# Designing a minibinder for a Nostocales 5'-deoxynucleotidase

Target, the 5'-deoxynucleotidase from Nostocales: MHTKAALPITLLNGKQTLPIIEAYFEFNHLKHLYRQGWLNHGIQPKSCESVAEHSFCVALLALFLADEYHLELDTTKVIRMALIHDLGEVYAGDFTPKDAIEKNQKYQLEKQSILQVLNKLPHGLEWIALWEEYEKGESAESQFVHQLDRLEMALQASVYEHLELANLSVFFQSANQALSAQQLKSISRALKDLRD

Starting binder: MVDDSEPVTFLRYKYFPVLVAPSPEQIVLVVNREPFVLKDLDELREEFRKQLKERGLKSEKEISALVDIIVERAQKLLERQQ

Predicted complex (target, then binder):
């Protein structure tokens, strides 16, 4: 089970409309796409967050923490990048290590998806370039968003554990290994203490 | 003059998206967000034919035409990798 519902773009039944309406019917699907890692670790579909909910929370963490920590980042870029970072999953789905897909193939599939959603928009090439910057992971902004993505995963795992839905220790270890910013490591340590 | 922004094949079928990503080692077919990891183009033909039939397509002419489109897309993507 990979999704709560069919892709909303199919509801248009091939009718042409404004690019922003078509894009909305495409990325609306992120509200219905399960975070597959949770399903693979015993979270029931009725309790499983969507990719959209995850992306919103990553963007909120970006909003609150980029300024608070005085990291000399382009805060607007960080928030925008967090909001769009999973748009490739609209058509590709949320891959996990279990899928045995090569990293380059994952990138090819997600790029096909992101092009379909964004290329028709007036500034679509700029949004695609921002997504490419995120995927490359070389800029300070992209590295911070990648760390927030992993931190948000650990925070969500803590919520699930406090609800007694599963043992999710692997997600805390995985997130801790991905963090390099001291302020984010401090949050991860505090989060680990809550498990006790 | 190669254009990397070429449209994704999947939107020819407004009812279910289809994506393909080949590599030297394997081909990934994604049908309605479900991935299939396949060894080669022969397996790609076989699996996509199966997926079309499971979704109610009955015309062998239509099925063969759609399969040819996906196989051609995979071949084109492989050629770009050389």
């Amino acid at each position: 089970m990979h999704t709560k519902a069919a892709l909303p773009i199919t509801l248009l039944n091939g009718k042409q409309t404004l690019p922003i309406i078509e894009a909305y019917f495409e990325f609306n699907h992120l509200k219905h796409l399960y975070r597959q890692g949770w399903l693979n670790h015993g979270i029931q579909p009725k309790s499983c967050e969507s990719v959209a909910e995850h992306s919103f929370c990553v963007a909120l963490l970006a909003l609150f923490l980029a300024d608070e920590y005085h990291l000399e980042l382009d805060t607007t870029k960080v928030i925008r990048m967090a909001l769009i970072h999973d748009l490739g999953e609209v058509y590709a789905g949320d891959f996990t290590p279990k899928d045995a897909i090569e990293k380059n193939q994952k990138y090819q599939l997600e790029k096909q998806s992101i092009l379909q959603v964004l290329n028709k928009l007036p500034h679509g090439l700029e949004w695609i370039a921002l997504w490419e910057e995120y995927e490359k992971g070389e800029s300070a902004e992209s590295q911070f968003v990648h760390q927030l993505d992993r931190l948000e995963m650990a925070l969500q795992a803590s919520v699930y554990e406090h609800l007694e839905l599963a043992n999710l220790s692997v997600f805390f270890q995985s997130a801790n290994q991905a963090l390099s910013a001291q302020q984010l490591k401090s949050i991860s340590r505090a989060l680990k203490d809550l498990r006790d | 003059m190669v254009d990397d922004s070429e449209p994704v094949t999947f939107l020819r079928y407004k009812y279910f998206p289809v994506l393909v990503a080949p590599s030297p080692e394997q081909i990934v077919l994604v049908v309605n967000r479900e991935p299939f990891v396949l060894k080669d183009l022969d397996e790609l033909r076989e699996e996509f034919r199966k997926q079309l039939k499971e979704r109610g397509l009955k015309s062998e002419k239509e099925i063969s035409a759609l399969v040819d489109i996906i196989v051609e897309r995979a071949q084109k993507l492989l050629e770009r990798q050389q």

All structures and binding effects here are computed, and only experiments could confirm them.

## Aspartate in place of Val8, leucine in place of Phe10, aspartate in place of Ser23

What do these swaps in a binder loop and two strands do? The variant is predicted to bind much more weakly than the starting design, our baseline, and has no reliable pose. In the baseline, Val8 rests on target Gln112 and Gln116, Phe10 lies against target Tyr91, and Ser23 hydrogen-bonds to target Glu102. Aspartate might repel that glutamate, but the swaps cannot be judged separately.

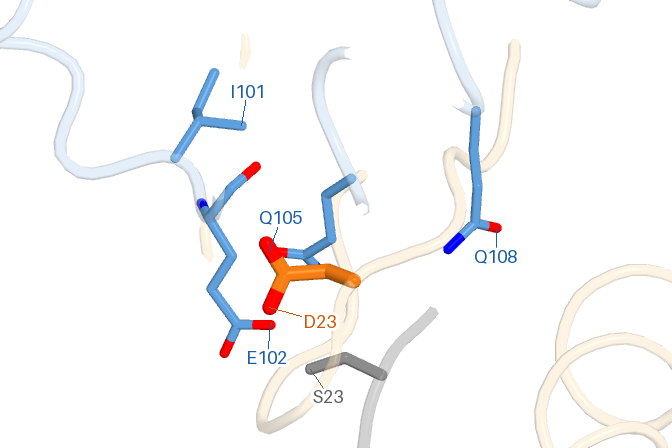
Aspartate in place of Ser23, overlaid on the baseline pose near target Glu102 and Gln105, with the old side chain gray, the new orange and target residues blue. Throughout, dashed lines are the polar contacts of just the one model drawn; some don't hold up in repeat predictions, and the text doesn't count them.

## Valine in place of Pro35, isoleucine in place of Leu77

How do branched side chains fare in the fourth strand and second helix? Predicted affinity decreases, and the pose becomes uncertain. Baseline Pro35 sits against target Phe95 and Ile101, while Leu77 only grazes target Gln112. Both replacements are hydrophobic, so shape or folding may matter, though the contacts do not settle it.

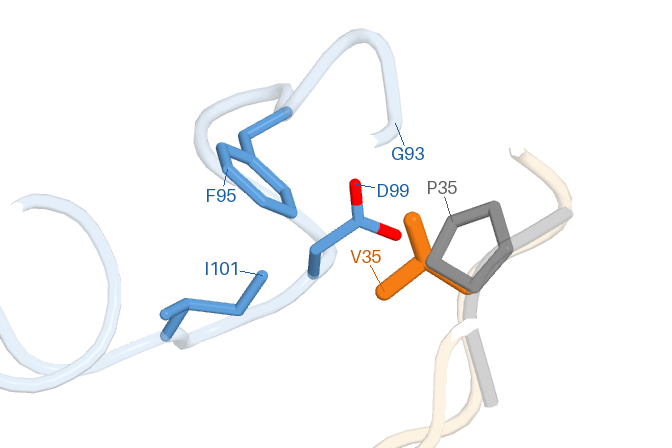
Valine in place of Pro35, near target Phe95 and Ile101.

## Asparagine in place of Ala21

What happens with a polar side chain in the second strand? The modelled interface deteriorates sharply, leaving no dependable pose. Ala21 nestles among target Gln105, Gln108 and Leu109, its backbone hydrogen-bonding to Gln105. A larger amide may fit poorly in this particular arrangement.

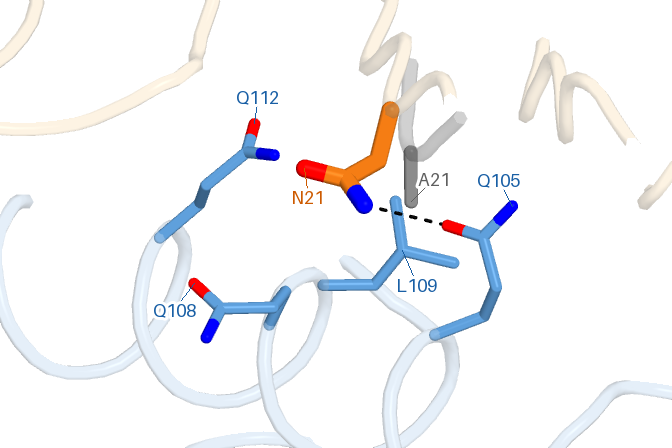
Asparagine in place of Ala21, beside target Gln105, Gln108 and Leu109.

## Leucine in place of Val20, aspartate in place of Pro35

How does this pair of strand swaps fare? The variant is predicted to bind far more weakly, and its placement is unresolved. Baseline Val20 bonds to target Gln112 through its backbone, which leucine could also do. Aspartate would bring a charge beside nonpolar target Phe95 and Ile101, a possible cost that is not tested alone.

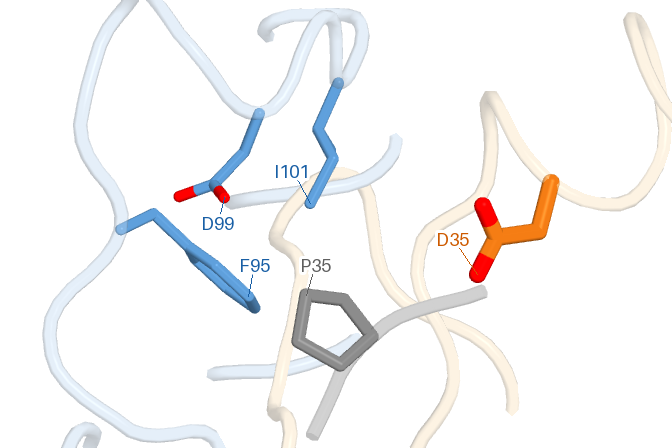
Aspartate in place of Pro35, overlaid on the baseline pose near target Phe95, Asp99 and Ile101.

## Glutamine in place of Arg33

What follows when this binder loop loses a positive charge? Predicted affinity increases, and the variant becomes the baseline. Arg33 hydrogen-bonds to target His29 and touches target Leu7, Tyr91 and Gly93. Gln33 keeps that bond and the Tyr91 and Gly93 contacts, adding a hydrogen bond to the backbone of target Val90. The shorter, neutral amide seems to match these partners better, even though binder Pro35 loses touch with target Ile101.

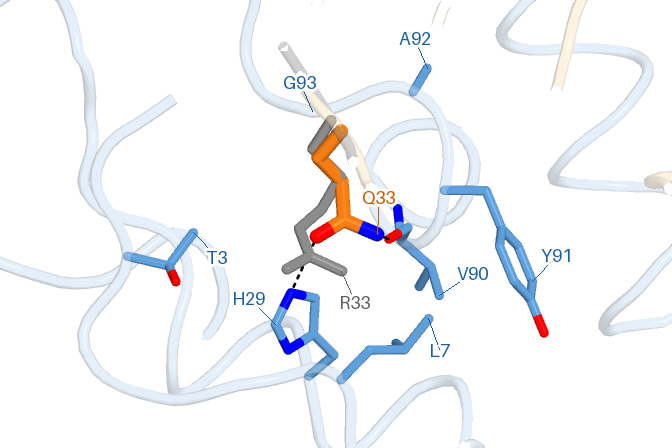
Glutamine in place of Arg33, among target His29, Val90, Tyr91 and Gly93.

## Serine in place of Asp3, arginine in place of Gln26

What do swaps near the N-terminus and in the third strand bring? The variant is predicted to bind more weakly. Ser3 gives up the salt bridge from Asp3 to target Lys111. Arg26 gains one with target Glu102 and still bonds to the backbone of target Ala100, but loses glutamine's side-chain hydrogen bond to target Gln105. Binder Ser23 also stops bonding to Glu102, and binder Glu25 comes close to that like charge. Together, these costs may outweigh the new salt bridge.

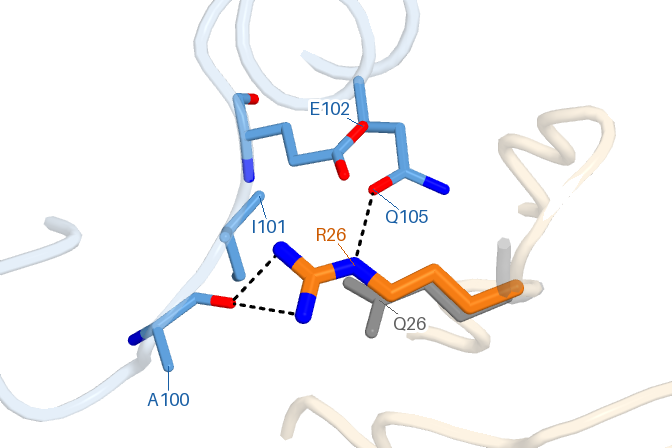
Arginine in place of Gln26, near target Ala100, Glu102 and Gln105.

## Glutamine in place of Asp3, glutamine in place of Tyr15, lysine in place of Pro35

How does the binder take two loop glutamines and a strand lysine? Predicted affinity is essentially unchanged, so the baseline stays. Gln15 hydrogen-bonds to target Asn13, and Lys35 reaches the backbones of target Ala92 and Asp94 while lying against target Phe95 and Ile101. However, the salt bridge to target Lys111 disappears, as do the backbone bonds from binder Val20 and Pro22. Gains and losses appear to cancel.

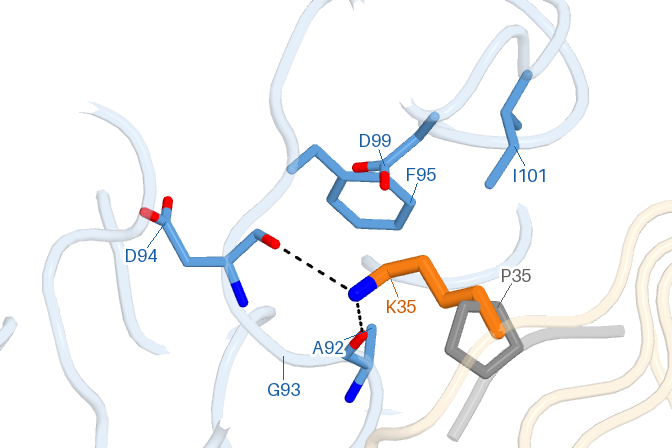
Lysine in place of Pro35, near target Ala92, Asp94, Phe95 and Ile101.

## Alanine in place of Pro17, asparagine in place of Ala21, arginine in place of Gln26

What happens when the second and third strands change together? The modelled interface improves greatly, and all three swaps enter the baseline. The pose shifts, bringing binder Val8 against target Gln108 and Leu109, although binder Val20, Pro22 and Ser23 lose hydrogen bonds. Ala17 keeps proline's contact with target Tyr91 but leaves target Leu7. Asn21 adds hydrogen bonds to target Gln108 and the Gln105 backbone, while Arg26 holds the target Ala100 backbone.

Asn21 and Arg26 each appeared in a variant with lower predicted affinity, so context seems to matter. Removing proline may let the strand settle differently, but no variant isolates that swap.

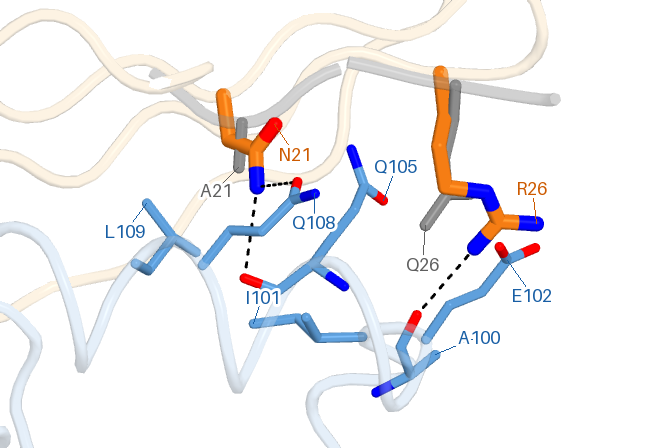
Asparagine in place of Ala21 and arginine in place of Gln26, near target Ala100, Gln105 and Gln108.

## Alanine in place of Val28

What does a smaller side chain do in the third strand? Predicted affinity decreases steeply, and no trustworthy pose emerges. Val28 fills the space between target Ile101, Gln105 and Leu109. Alanine probably leaves this largely hydrophobic patch underfilled.

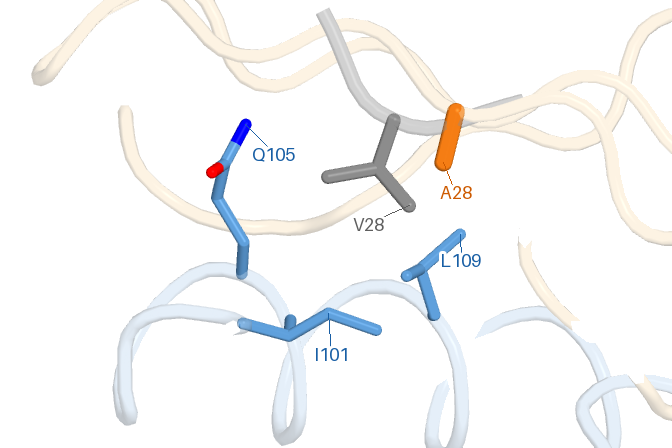
Alanine in place of Val28, overlaid on the baseline pose beside target Ile101, Gln105 and Leu109.

## Isoleucine in place of Arg26

How does a hydrocarbon side chain fare on the same strand? The variant is predicted to bind much more weakly, with its position in doubt. Both glutamine and arginine here hydrogen-bond to the backbone of target Ala100. Isoleucine's side chain cannot, which plausibly removes an anchor.

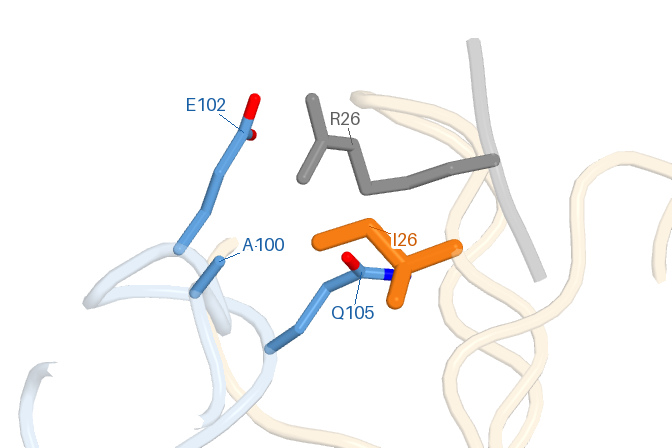
Isoleucine in place of Arg26, overlaid on the baseline pose near target Ala100, Glu102 and Gln105.

## Glutamine in place of Asn32

Does one extra methylene in a binder loop matter? The modelled interface deteriorates severely, and the pose is unreliable. Asn32 merely brushes target Thr3, so its contacts do not explain the result. Asparagine may instead support the turn that positions binder Gln33.

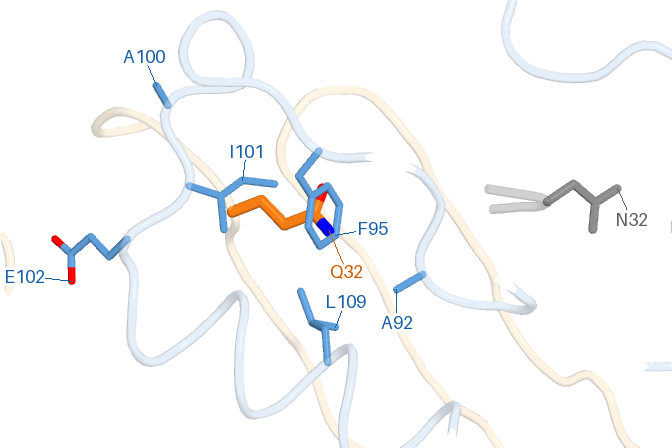
Glutamine in place of Asn32, overlaid on the baseline pose with target Ala92, Phe95 and Ile101.

## Arginine in place of Glu6, glutamate in place of Gln33

What comes of changing the charges of two loops? Predicted affinity decreases greatly. Arg6 loses glutamate's contact with target Leu115. Glu33 still bonds to target His29, but loses glutamine's hydrogen bonds to the backbones of target Val90 and Tyr91. A carboxylate cannot donate to backbone carbonyls, which may explain part of the decline. Binder Val8, Asn21 and Arg26 also lose hydrogen bonds.

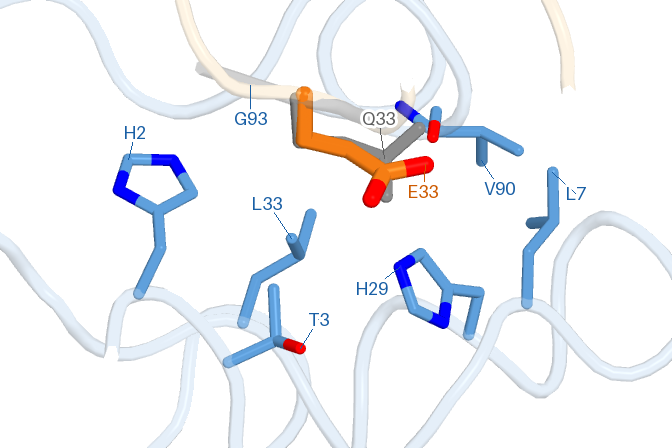
Glutamate in place of Gln33, near target His29, Leu33 and Val90.

## Valine in place of Glu6, valine in place of Tyr15, tyrosine in place of Glu34

What do two loop valines and a fourth-strand aromatic ring do? The variant is predicted to bind far more weakly and lacks a credible pose. In the baseline, Glu6 touches target Leu115, Tyr15 skims target Thr10, and Glu34 meets target His2. These modest contacts point to no single cause.

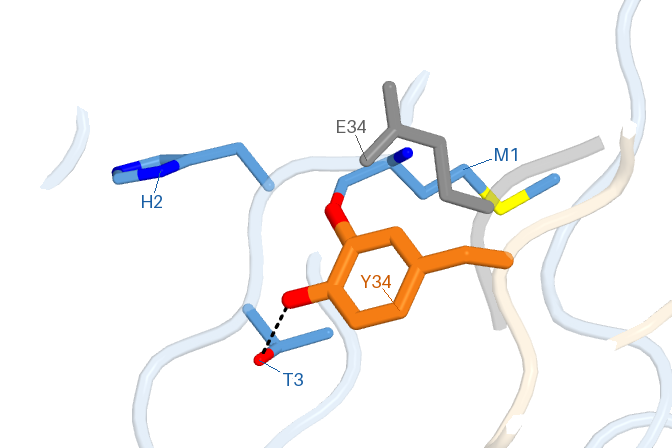
Tyrosine in place of Glu34, near target Met1, His2 and Thr3.

## Glutamate in place of Phe10, asparagine in place of Glu34

How do these swaps in the first and fourth strands play out? The modelled interface deteriorates markedly. Phe10 spans target Tyr91, Gln112 and Gln116, whereas Glu10 leaves the tyrosine and scarcely reaches the glutamines. Asn34 keeps the contact with target His2, so lost aromatic packing is the likelier cause, though it is not isolated.

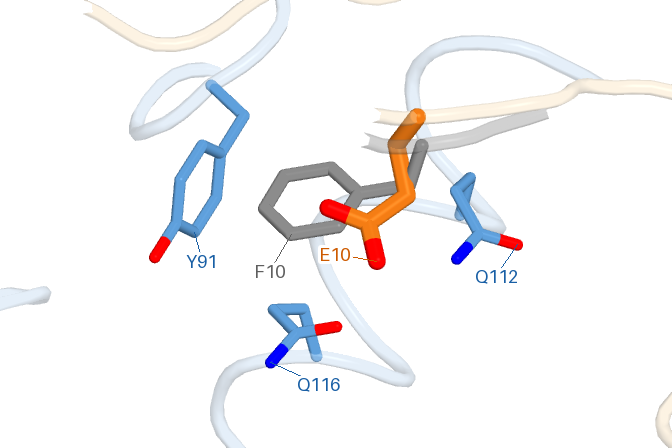
Glutamate in place of Phe10, near target Tyr91, Gln112 and Gln116.

## Serine in place of Asp3, threonine in place of Ser23

What do these small hydroxyl side chains bring to the N-terminal loop and second strand? The variant is predicted to bind more tightly and becomes the baseline. In this pose, neither aspartate nor serine at position 3 contacts the target steadily. Thr23 packs against target Gln105, which Ser23 only grazes. Binder Asn21 now bonds to the Gln105 side chain instead of its backbone and target Gln108, and binder Val8 loses its bond to target Gln112. Threonine's extra methyl may help, but both swaps share the result.

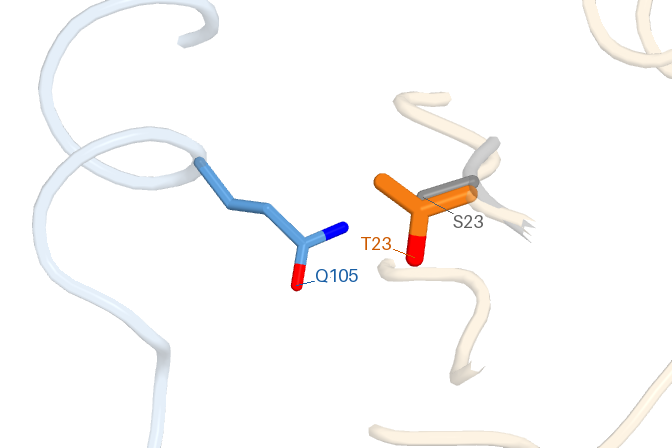
Threonine in place of Ser23, beside target Gln105.

## What this target wants from a binder

The best design overall carries Ser3, Ala17, Asn21, Thr23, Arg26 and Gln33. It is predicted to bind far more tightly than the starting design, with a confidently modelled interface.

Final binder: MVSDSEPVTFLRYKYFAVLVNPTPERIVLVVNQEPFVLKDLDELREEFRKQLKERGLKSEKEISALVDIIVERAQKLLERQQ

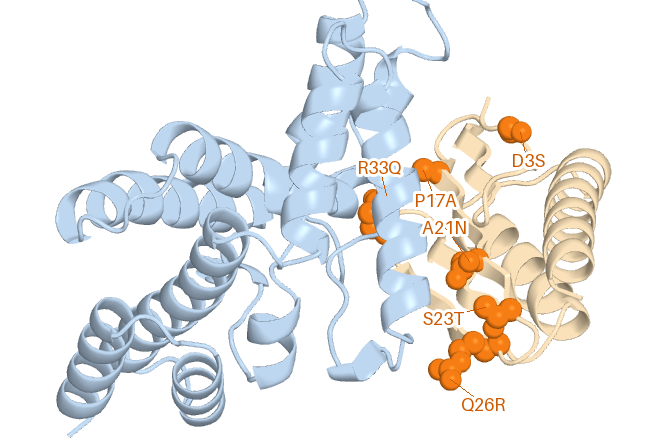
The final complex, with the target pale blue, the binder pale orange and side chains that differ from the start as orange spheres.

The predictions favor a hydrophobic center, with binder Phe10 and Leu19 against target Tyr91, binder Leu19, Val28 and Val30 on target Leu109, and binder Pro35 by target Phe95 and Ile101.

Around it, they favor well-placed hydrogen bonds. Neutral binder Gln33 suits target His29 and the Val90 and Tyr91 backbones, and a long donor at binder position 26 reaches target Ala100. Binder Asn21 and Thr23 fit target Gln105, although Asn21 is favored only alongside Ala17 and Arg26.

They argue against shrinking binder Val28, putting isoleucine at position 26 or lengthening Asn32. Acidic side chains at binder positions 10, 23, 33 and 35 also look unpromising, though each is tested only with other swaps.